The target is a ketosteroid isomerase-like protein from Pseudomonadota.

Target sequence: MPSRDTVERFVAMVVSGDHVGAIEAFYAEDASMQENLAPPRVGKAALIAHEKAALARVASVHTHPPQALLIDGDQVAIHWIFDFTLPDGSTRRFDEIALQTWRGELIQRERFFYDPATIR

Starting nanobody, numbered sequentially along its chain: QVQLQESGGGLVQAGGSLRLSCAASGYTSSIAVMGWYRQAPGKEREFVAAILEGGGTDYADSVKGRFTISRDNAKNTVYLQMNSLKPEDTAVYYCAADHGPFLVDPQYWGQGTQVTVSS

Folding the sequences together gives this model.
């Protein structure tokens, strides 16, 4: 189970905007991410490649401090808000819950919950 | 468990127009983004356009102003209106969809529809 200090260091890295670095430092090699009910994406290299490709589509990201952070044993739940600025200056807000299962000091599984209709 | 079916491809003279359609079926309620990629012979597949369920759009620079993506949420169908077509638009056009907010590594692909633009 993760320490609160480890979870808070992960959160700080995500809030700093270093989303790729957070995956590099805090995810297991065989970790998975799942969007809603989609089949999960598996493997740290695949997670990093996807994150880099998504960030390449935007001019910037502003990651709000967690709206909620809940830690119970191996499980961590985080309410994230991200504001993406696109190259044309328009913005898109992504408002989601991340539910994580940690194994020791590393994230093993993560599932994101959000309403796709709210992403404009 | 999402299936994508393209239609509307064909042969057209330079300067002409085509409209592509892509119907999504299966478990579509969690699809956040749909759109189009294309692949010309001997080239890598490239992004063309995307549309979010909420209506936001994104276009490759090479097609801005000429192509318009739209969607009919009631029919789970996305359209690509292609105007002022050029020979370099010749490619197989693939419908794509994903559960995340960006069409960067789409989980779902159609089989493709050929668009050929002659001089």
């Amino acid at each position: 189970m993760p320490s609160r200090d480890t979870v808070e260091r992960f959160v700080a890295m995500v809030v700093s905007g270093d989303h790729v670095g957070a995956i590099e430092a805090f995810y297991a090699e065989d970790a998975s991410m799942q969007e809603n009910l989609a089949p999960p994406r598996v493997g740290k290299a695949a997670l990093i490649a996807h994150e880099k490709a998504a960030l390449a589509r935007v001019a910037s990201v502003h990651t709000h401090p967690p709206q909620a952070l809940l830690i119970d044993g191996d499980q961590v739940a985080i309410h994230w808000i991200f504001d993406f600025t696109l190259p044309d200056g328009s913005t898109r807000r992504f408002d989601e819950i991340a539910l994580q299962t940690w194994r020791g000091e590393l994230i093993q599984r993560e599932r994101f919950f959000y309403d796709p209709a709210t992403i404009r | 468990q999402v299936q994508l079916q393209e239609s509307g491809g064909g042969l057209v003279q330079a300067g002409g127009s085509l409209r592509l359609s892509c119907a999504a079926s299966g478990y579509t309620s969690s699809i956040a983004v749909m759109g189009w990629y294309r692949q010309a012979p001997g080239k890598e597949r490239e992004f063309v356009a995307a549309i979010l369920e909420g209506g936001g759009t994104d276009y490759a620079d090479s097609v801005k102003g000429r192509f318009t993506i739209s969607r009919d949420n009631a029919k789970n169908t996305v359209y690509l209106q292609m105007n002022s077509l050029k020979p370099e638009d010749t490619a197989v056009y693939y419908c794509a969809a994903d559960h995340g907010p960006f069409l960067v590594d789409p989980q779902y692909w159609g089989q493709g529809t050929q668009v050929t633009v002659s001089s």

Every structure, and every gain, loss or tie in binding, is a computational estimate rather than a measurement.

## Step 1: L103F

It seems that L103F, placed in the starting binder, favors predicted binding. This CDR3 residue hydrogen-bonds to target R57 through its backbone with either side chain, so the benefit may be indirect. Nearby, binder F102 gains a backbone hydrogen bond to target R57, and binder D105 a hydrogen bond to target H50, although some packing is lost. The variant becomes the parent, the design on which further replacements are made.

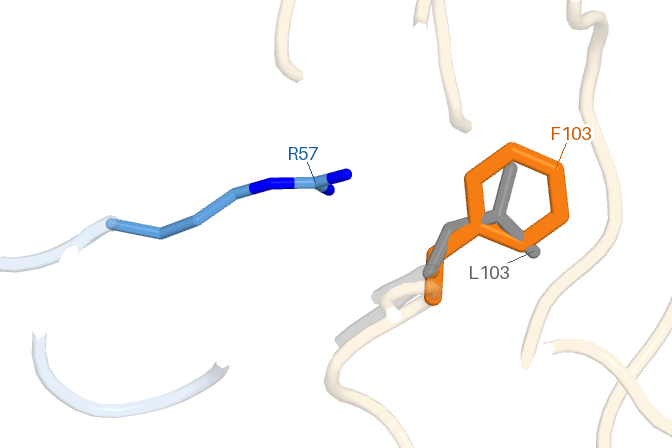
L103F beside target R57, with the old side chain gray, the new one orange and the target blue. These views use one predicted model apiece and draw its polar contacts as dashes; the text counts only contacts that most of the models share.

## Step 2: E53I/G54L/F102I

For E53I/G54L/F102I, the computed verdict is a severely impaired binder. In the parent, E53 lies against target P116 and A117, G54 grazes the same segment, and F102 meets target A54 and F94. The variant has no reliable pose, so the damage cannot be traced to one replacement. The parent stays.

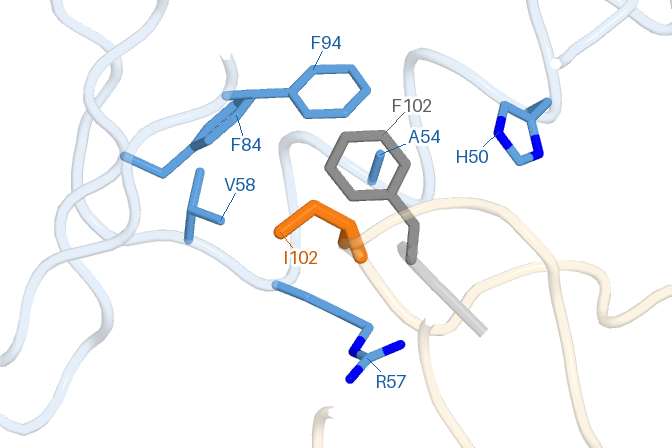
F102I among target A54, R57, V58, F84 and F94.

## Step 3: I31Y/G54L/D105E

If I31Y/G54L/D105E is applied, binding is expected to fall steeply. Binder I31 has no stable contact to lose, whereas D105 pairs with target R41 and H50. The variant cannot be placed with confidence and is dropped. It shares G54L with the previous step, which suggests, without proof, that leucine is too large there.

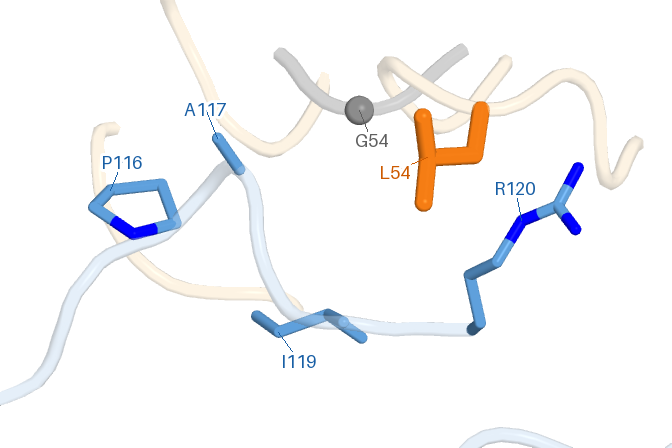
G54L near target P116, A117, I119 and R120.

## Step 4: E53F/P101L/F103A

Compared with the parent, E53F/P101L/F103A produces much looser predicted binding and is set aside. It removes both the proline resting on target F94 and I119 and the phenylalanine gained at binder position 103, while putting a ring near target P116. Any of these could matter, and no dependable pose emerges to distinguish them.

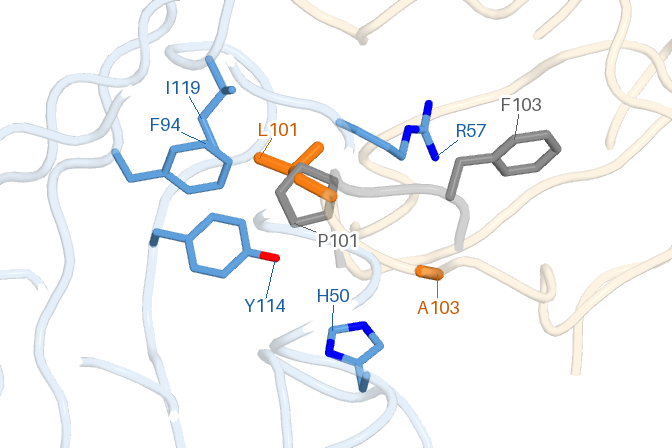
P101L and F103A with target H50, R57, F94, Y114 and I119.

## Step 5: L52D

L52D, placed in this parent, seems strongly unfavorable to modelled binding. The CDR2 leucine lies against target R92 and I119, while the aspartate variant finds no convincing pose. Lost nonpolar contact may go uncompensated in this sequence context. The parent keeps its leucine.

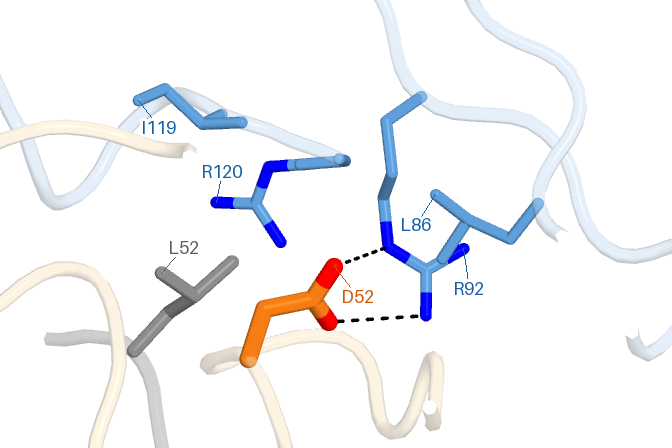
L52D beside target L86, R92, I119 and R120.

## Step 6: D105E

The predicted verdict on D105E is an equivalent binder, so the parent is unchanged. In CDR3, aspartate forms a salt bridge with target R41 and a hydrogen bond to target H50. Glutamate, one methylene longer, holds neither, which suggests that these polar links contribute little overall.

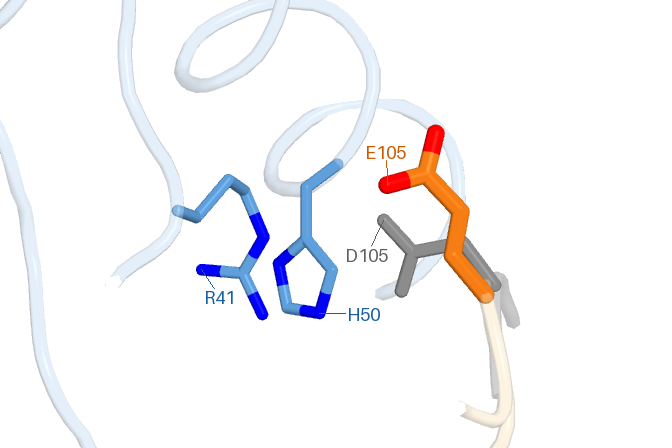
D105E with target R41 and H50.

## Step 7: Y27L/L52F/E53R

If Y27L/L52F/E53R is applied, predicted binding goes up, and this variant becomes the parent. Each position keeps its partners: binder L27 skims target L37, F52 covers target R92 and I119, and R53 meets target P116 and A117. Binder G54 gains a backbone-to-backbone hydrogen bond with target I119. CDR2 may therefore be better seated, though no single replacement can take the credit.

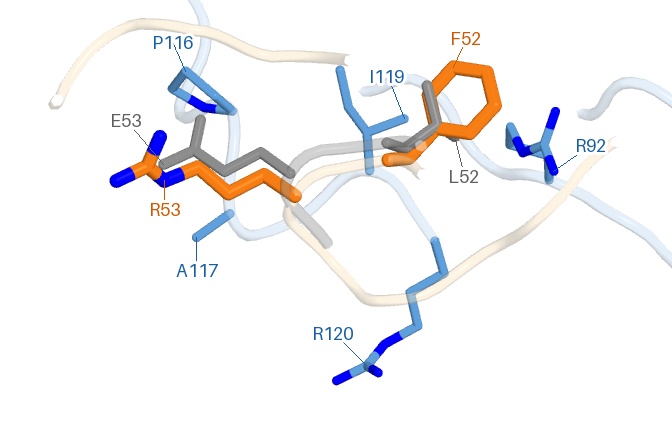
L52F and E53R against target R92, P116, A117, I119 and R120.

## Step 8: S30Y/F52Q/P101N

S30Y/F52Q/P101N produces far looser computed binding than the parent and is discarded. Yet binder Y30 reaches target L37, Q52 retains target R92 and I119, and N101 touches target F94 and I119. The contacts alone do not explain the loss. Polar amides may be poor substitutes for nonpolar rings here, since burying them costs hydrogen bonds to water.

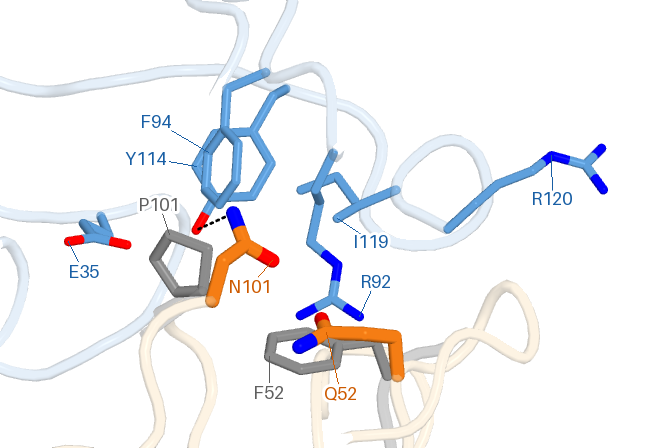
P101N and F52Q near target R92, F94, Y114 and I119.

## Step 9: F52D

It seems that F52D alone is unfavorable to predicted binding, and the parent stands. Aspartate forms a salt bridge with target R92 but gives up target I119, and the pose shifts. Binder A32 now meets target P116 and I119, and the backbone of binder T57 bonds to target D88. The losses apparently weigh more: binder R53 leaves target P116, G54 loses its bond to target I119, and binder D58 its salt bridge to target R92.

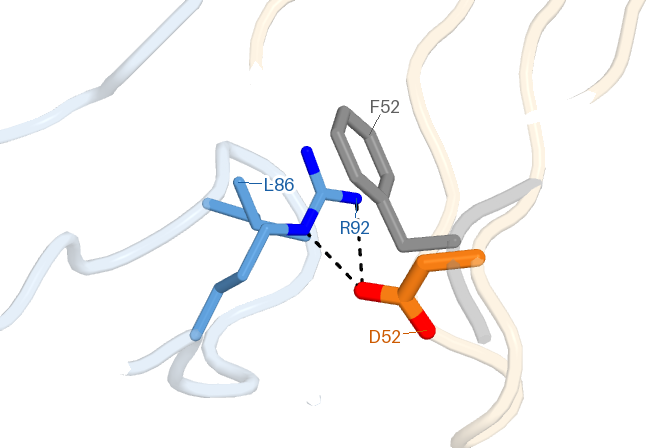
F52D near target L86 and R92, with the old binder laid onto the new pose.

## Step 10: G54Y

For G54Y, the modelled verdict is a greatly impaired binder, with no trustworthy pose. The parent's glycine hydrogen-bonds through its backbone to target I119 and R120. Such a close approach may leave no room for a large side chain, or the loop may need glycine's conformational freedom. Either reading also fits both G54L variants. Glycine is retained.

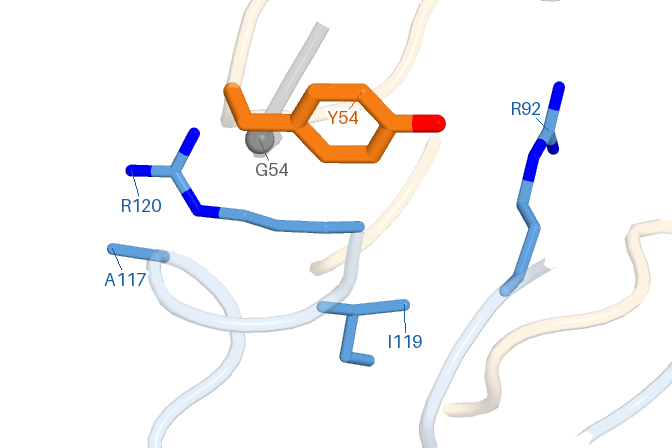
G54Y beside target R92, A117, I119 and R120.

## Step 11: Q107E

If Q107E is applied, binding is expected to stay flat. The CDR3 glutamine only brushes target A38 and P39, while glutamate settles against P39 without forming a salt bridge. The added charge seems to matter little at this edge, and the parent is kept.

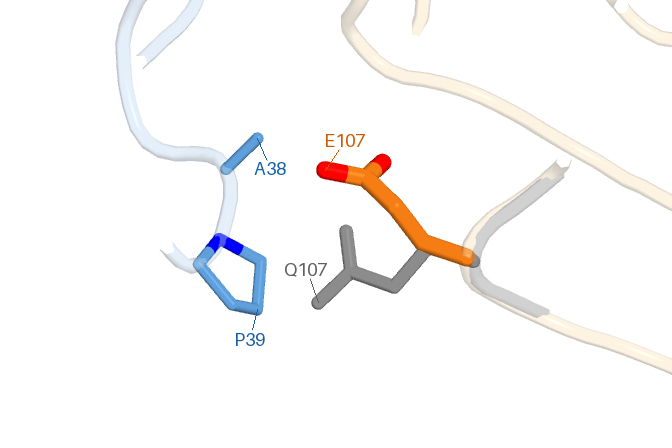
Q107E next to target A38 and P39.

## Step 12: L27Y/F52D/Q107E

L27Y/F52D/Q107E, compared with the parent, produces tighter predicted binding, and all three replacements are carried forward. The pose shifts as in step 9: binder D52 pairs with target R92, A32 meets target P116 and I119, and T57 bonds to target D88. Binder Y27 has no persistent contact, and E107 only grazes target A38. Since F52D alone is worse and Q107E alone is neutral, the gain seems to depend on the restored tyrosine or on the combination. The contacts do not reveal how.

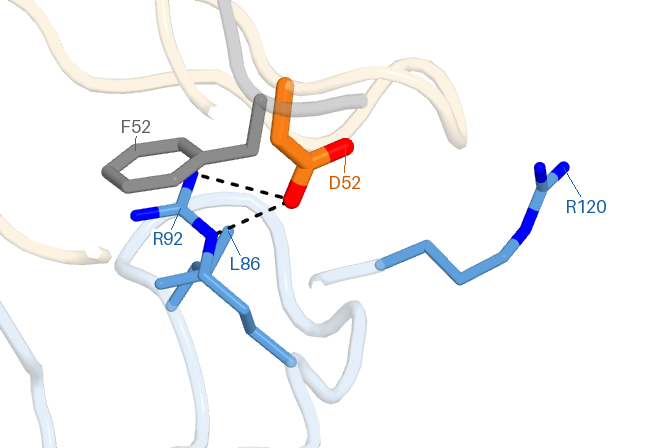
F52D with target L86, R92 and R120, the old binder superimposed on the new pose.

## Step 13: A32L/V33E/F102S

In the new parent, A32L/V33E/F102S appears highly unfavorable to computed binding. It yields no reliable pose and is dropped. Serine removes the ring that fits against target A54, V58 and F84, leucine may crowd target P116 and I119, and glutamate adds charge where valine scarcely reaches target R92. Their separate effects are unresolved.

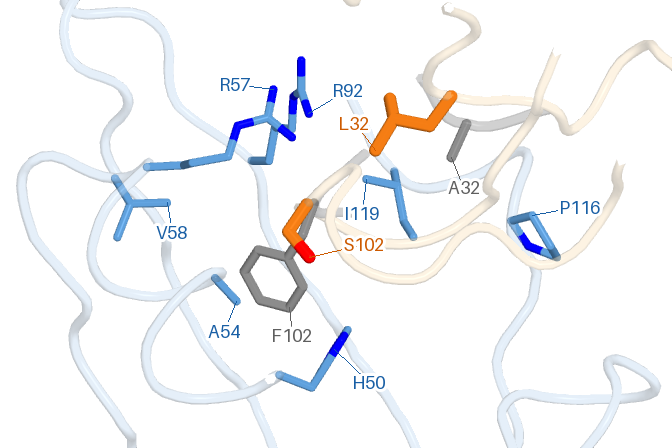
F102S and A32L with target A54, R57, V58, P116 and I119.

## Step 14: G55E/G56L/E107Y

The predicted verdict on G55E/G56L/E107Y is a much poorer binder, so the parent remains. Both CDR2 glycines lie lightly against target D88, and binder E107 is peripheral. Glutamate might repel D88 and leucine might distort the turn, but without a credible pose these remain conjectures.

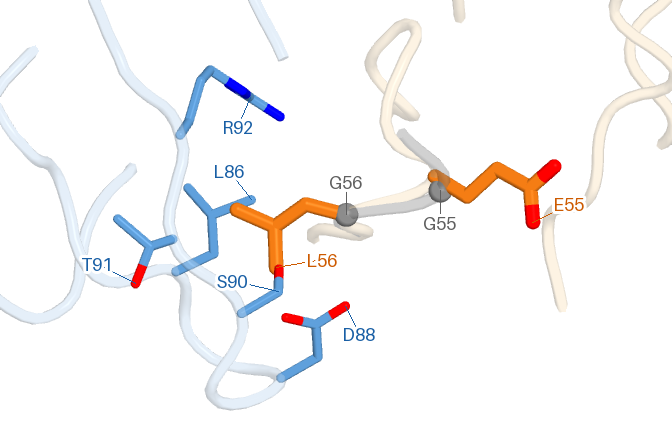
G56L and G55E near target L86, D88, S90 and R92, with the variant laid onto the parent's pose.

## Step 15: D52Y/F102L/D105T

If D52Y/F102L/D105T is applied, modelled binding drops sharply, and the variant is not kept. Binder Y52 trades the salt bridge with target R92 for a hydrogen bond and wider packing, while binder T57 loses target D88. Binder L102 keeps the phenylalanine's partners, and T105 bonds to target H50. Rearranged CDR2 contacts or a less complete fit by leucine could be responsible, but the contacts do not settle it.

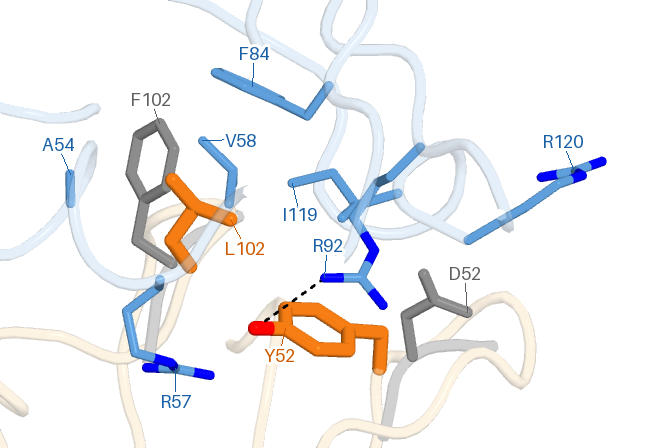
F102L and D52Y among target A54, V58, F84, R92 and I119.

## Step 16: S30V/H99K/P101I

Against the parent, S30V/H99K/P101I gives far weaker predicted binding and is rejected. Binder position 30 remains marginal. Lysine stays near target E35 and Y114 but lacks histidine's hydrogen bonds to them. Isoleucine loses proline's contact with target I119 and its backbone bond to target R92, and binder A32 also disengages. The two original rings may hold CDR3 in a shape that more flexible residues cannot maintain.

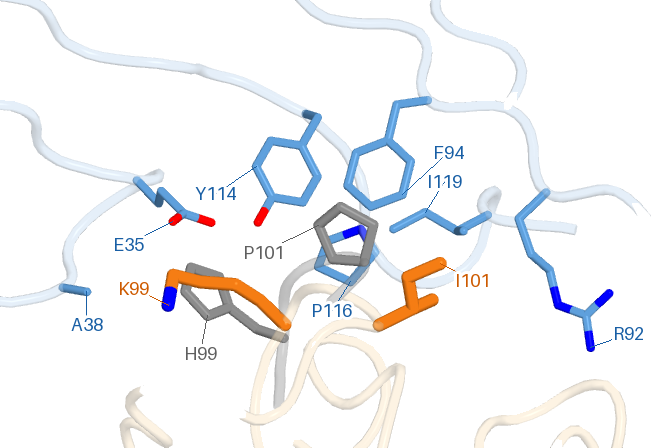
H99K and P101I with target E35, R92, F94, Y114 and I119.

## Step 17: A32K

It seems that A32K is very unfavorable to predicted binding, leaving no well-defined pose. The parent's CDR1 alanine sets its methyl group against target P116 and I119. A long, charged lysine probably cannot fit this close nonpolar contact, and a size limit would also agree with the variant containing A32L. Alanine stays.

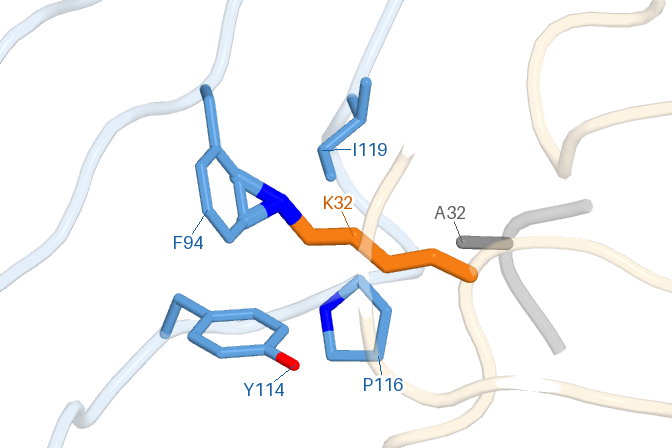
A32K near target F94, Y114, P116 and I119.

## What the predictions favor

The best design is that of step 12. It differs from the start by L52D/E53R/L103F/Q107E and has far better predicted binding, with a confidently modelled interface.

Final sequence: QVQLQESGGGLVQAGGSLRLSCAASGYTSSIAVMGWYRQAPGKEREFVAAIDRGGGTDYADSVKGRFTISRDNAKNTVYLQMNSLKPEDTAVYYCAADHGPFFVDPEYWGQGTQVTVSS

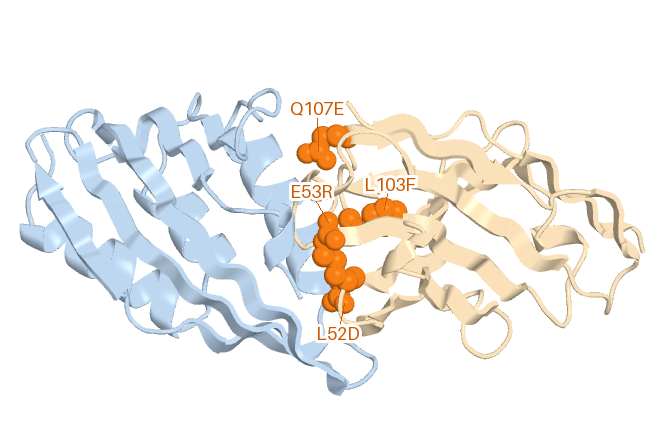
The final complex, with the target pale blue, the binder pale orange and side chains that differ from the start as orange spheres.

The predictions favor a CDR3 that presents rings to this target. Binder H99 hydrogen-bonds to target E35 and Y114, P101 rests on target F94 and I119, and F102 covers target A54, V58 and F84, although these three were only ever replaced alongside other residues. Phenylalanine is preferred to leucine at binder position 103, and V104 adds packing against target H50, A53 and A54. Target R57 is a hub, engaged by the backbones of binder F102 and F103, by framework F47 and by a salt bridge from binder D58.

In the other binder loops, the predictions favor small residues at positions 32 and 54, with R53 against target A117 and T57 bonded to target D88. Binder position 52 can offer either a hydrophobic side chain to target R92 and I119 or an aspartate to R92, but the aspartate is favored only in the design that also carries Y27 and E107. Binder positions 105 and 107 tolerate conservative replacements. The changes to avoid are bulk at G54, a long charged side chain at A32 and, less certainly, replacement of the other CDR2 glycines or the CDR3 rings.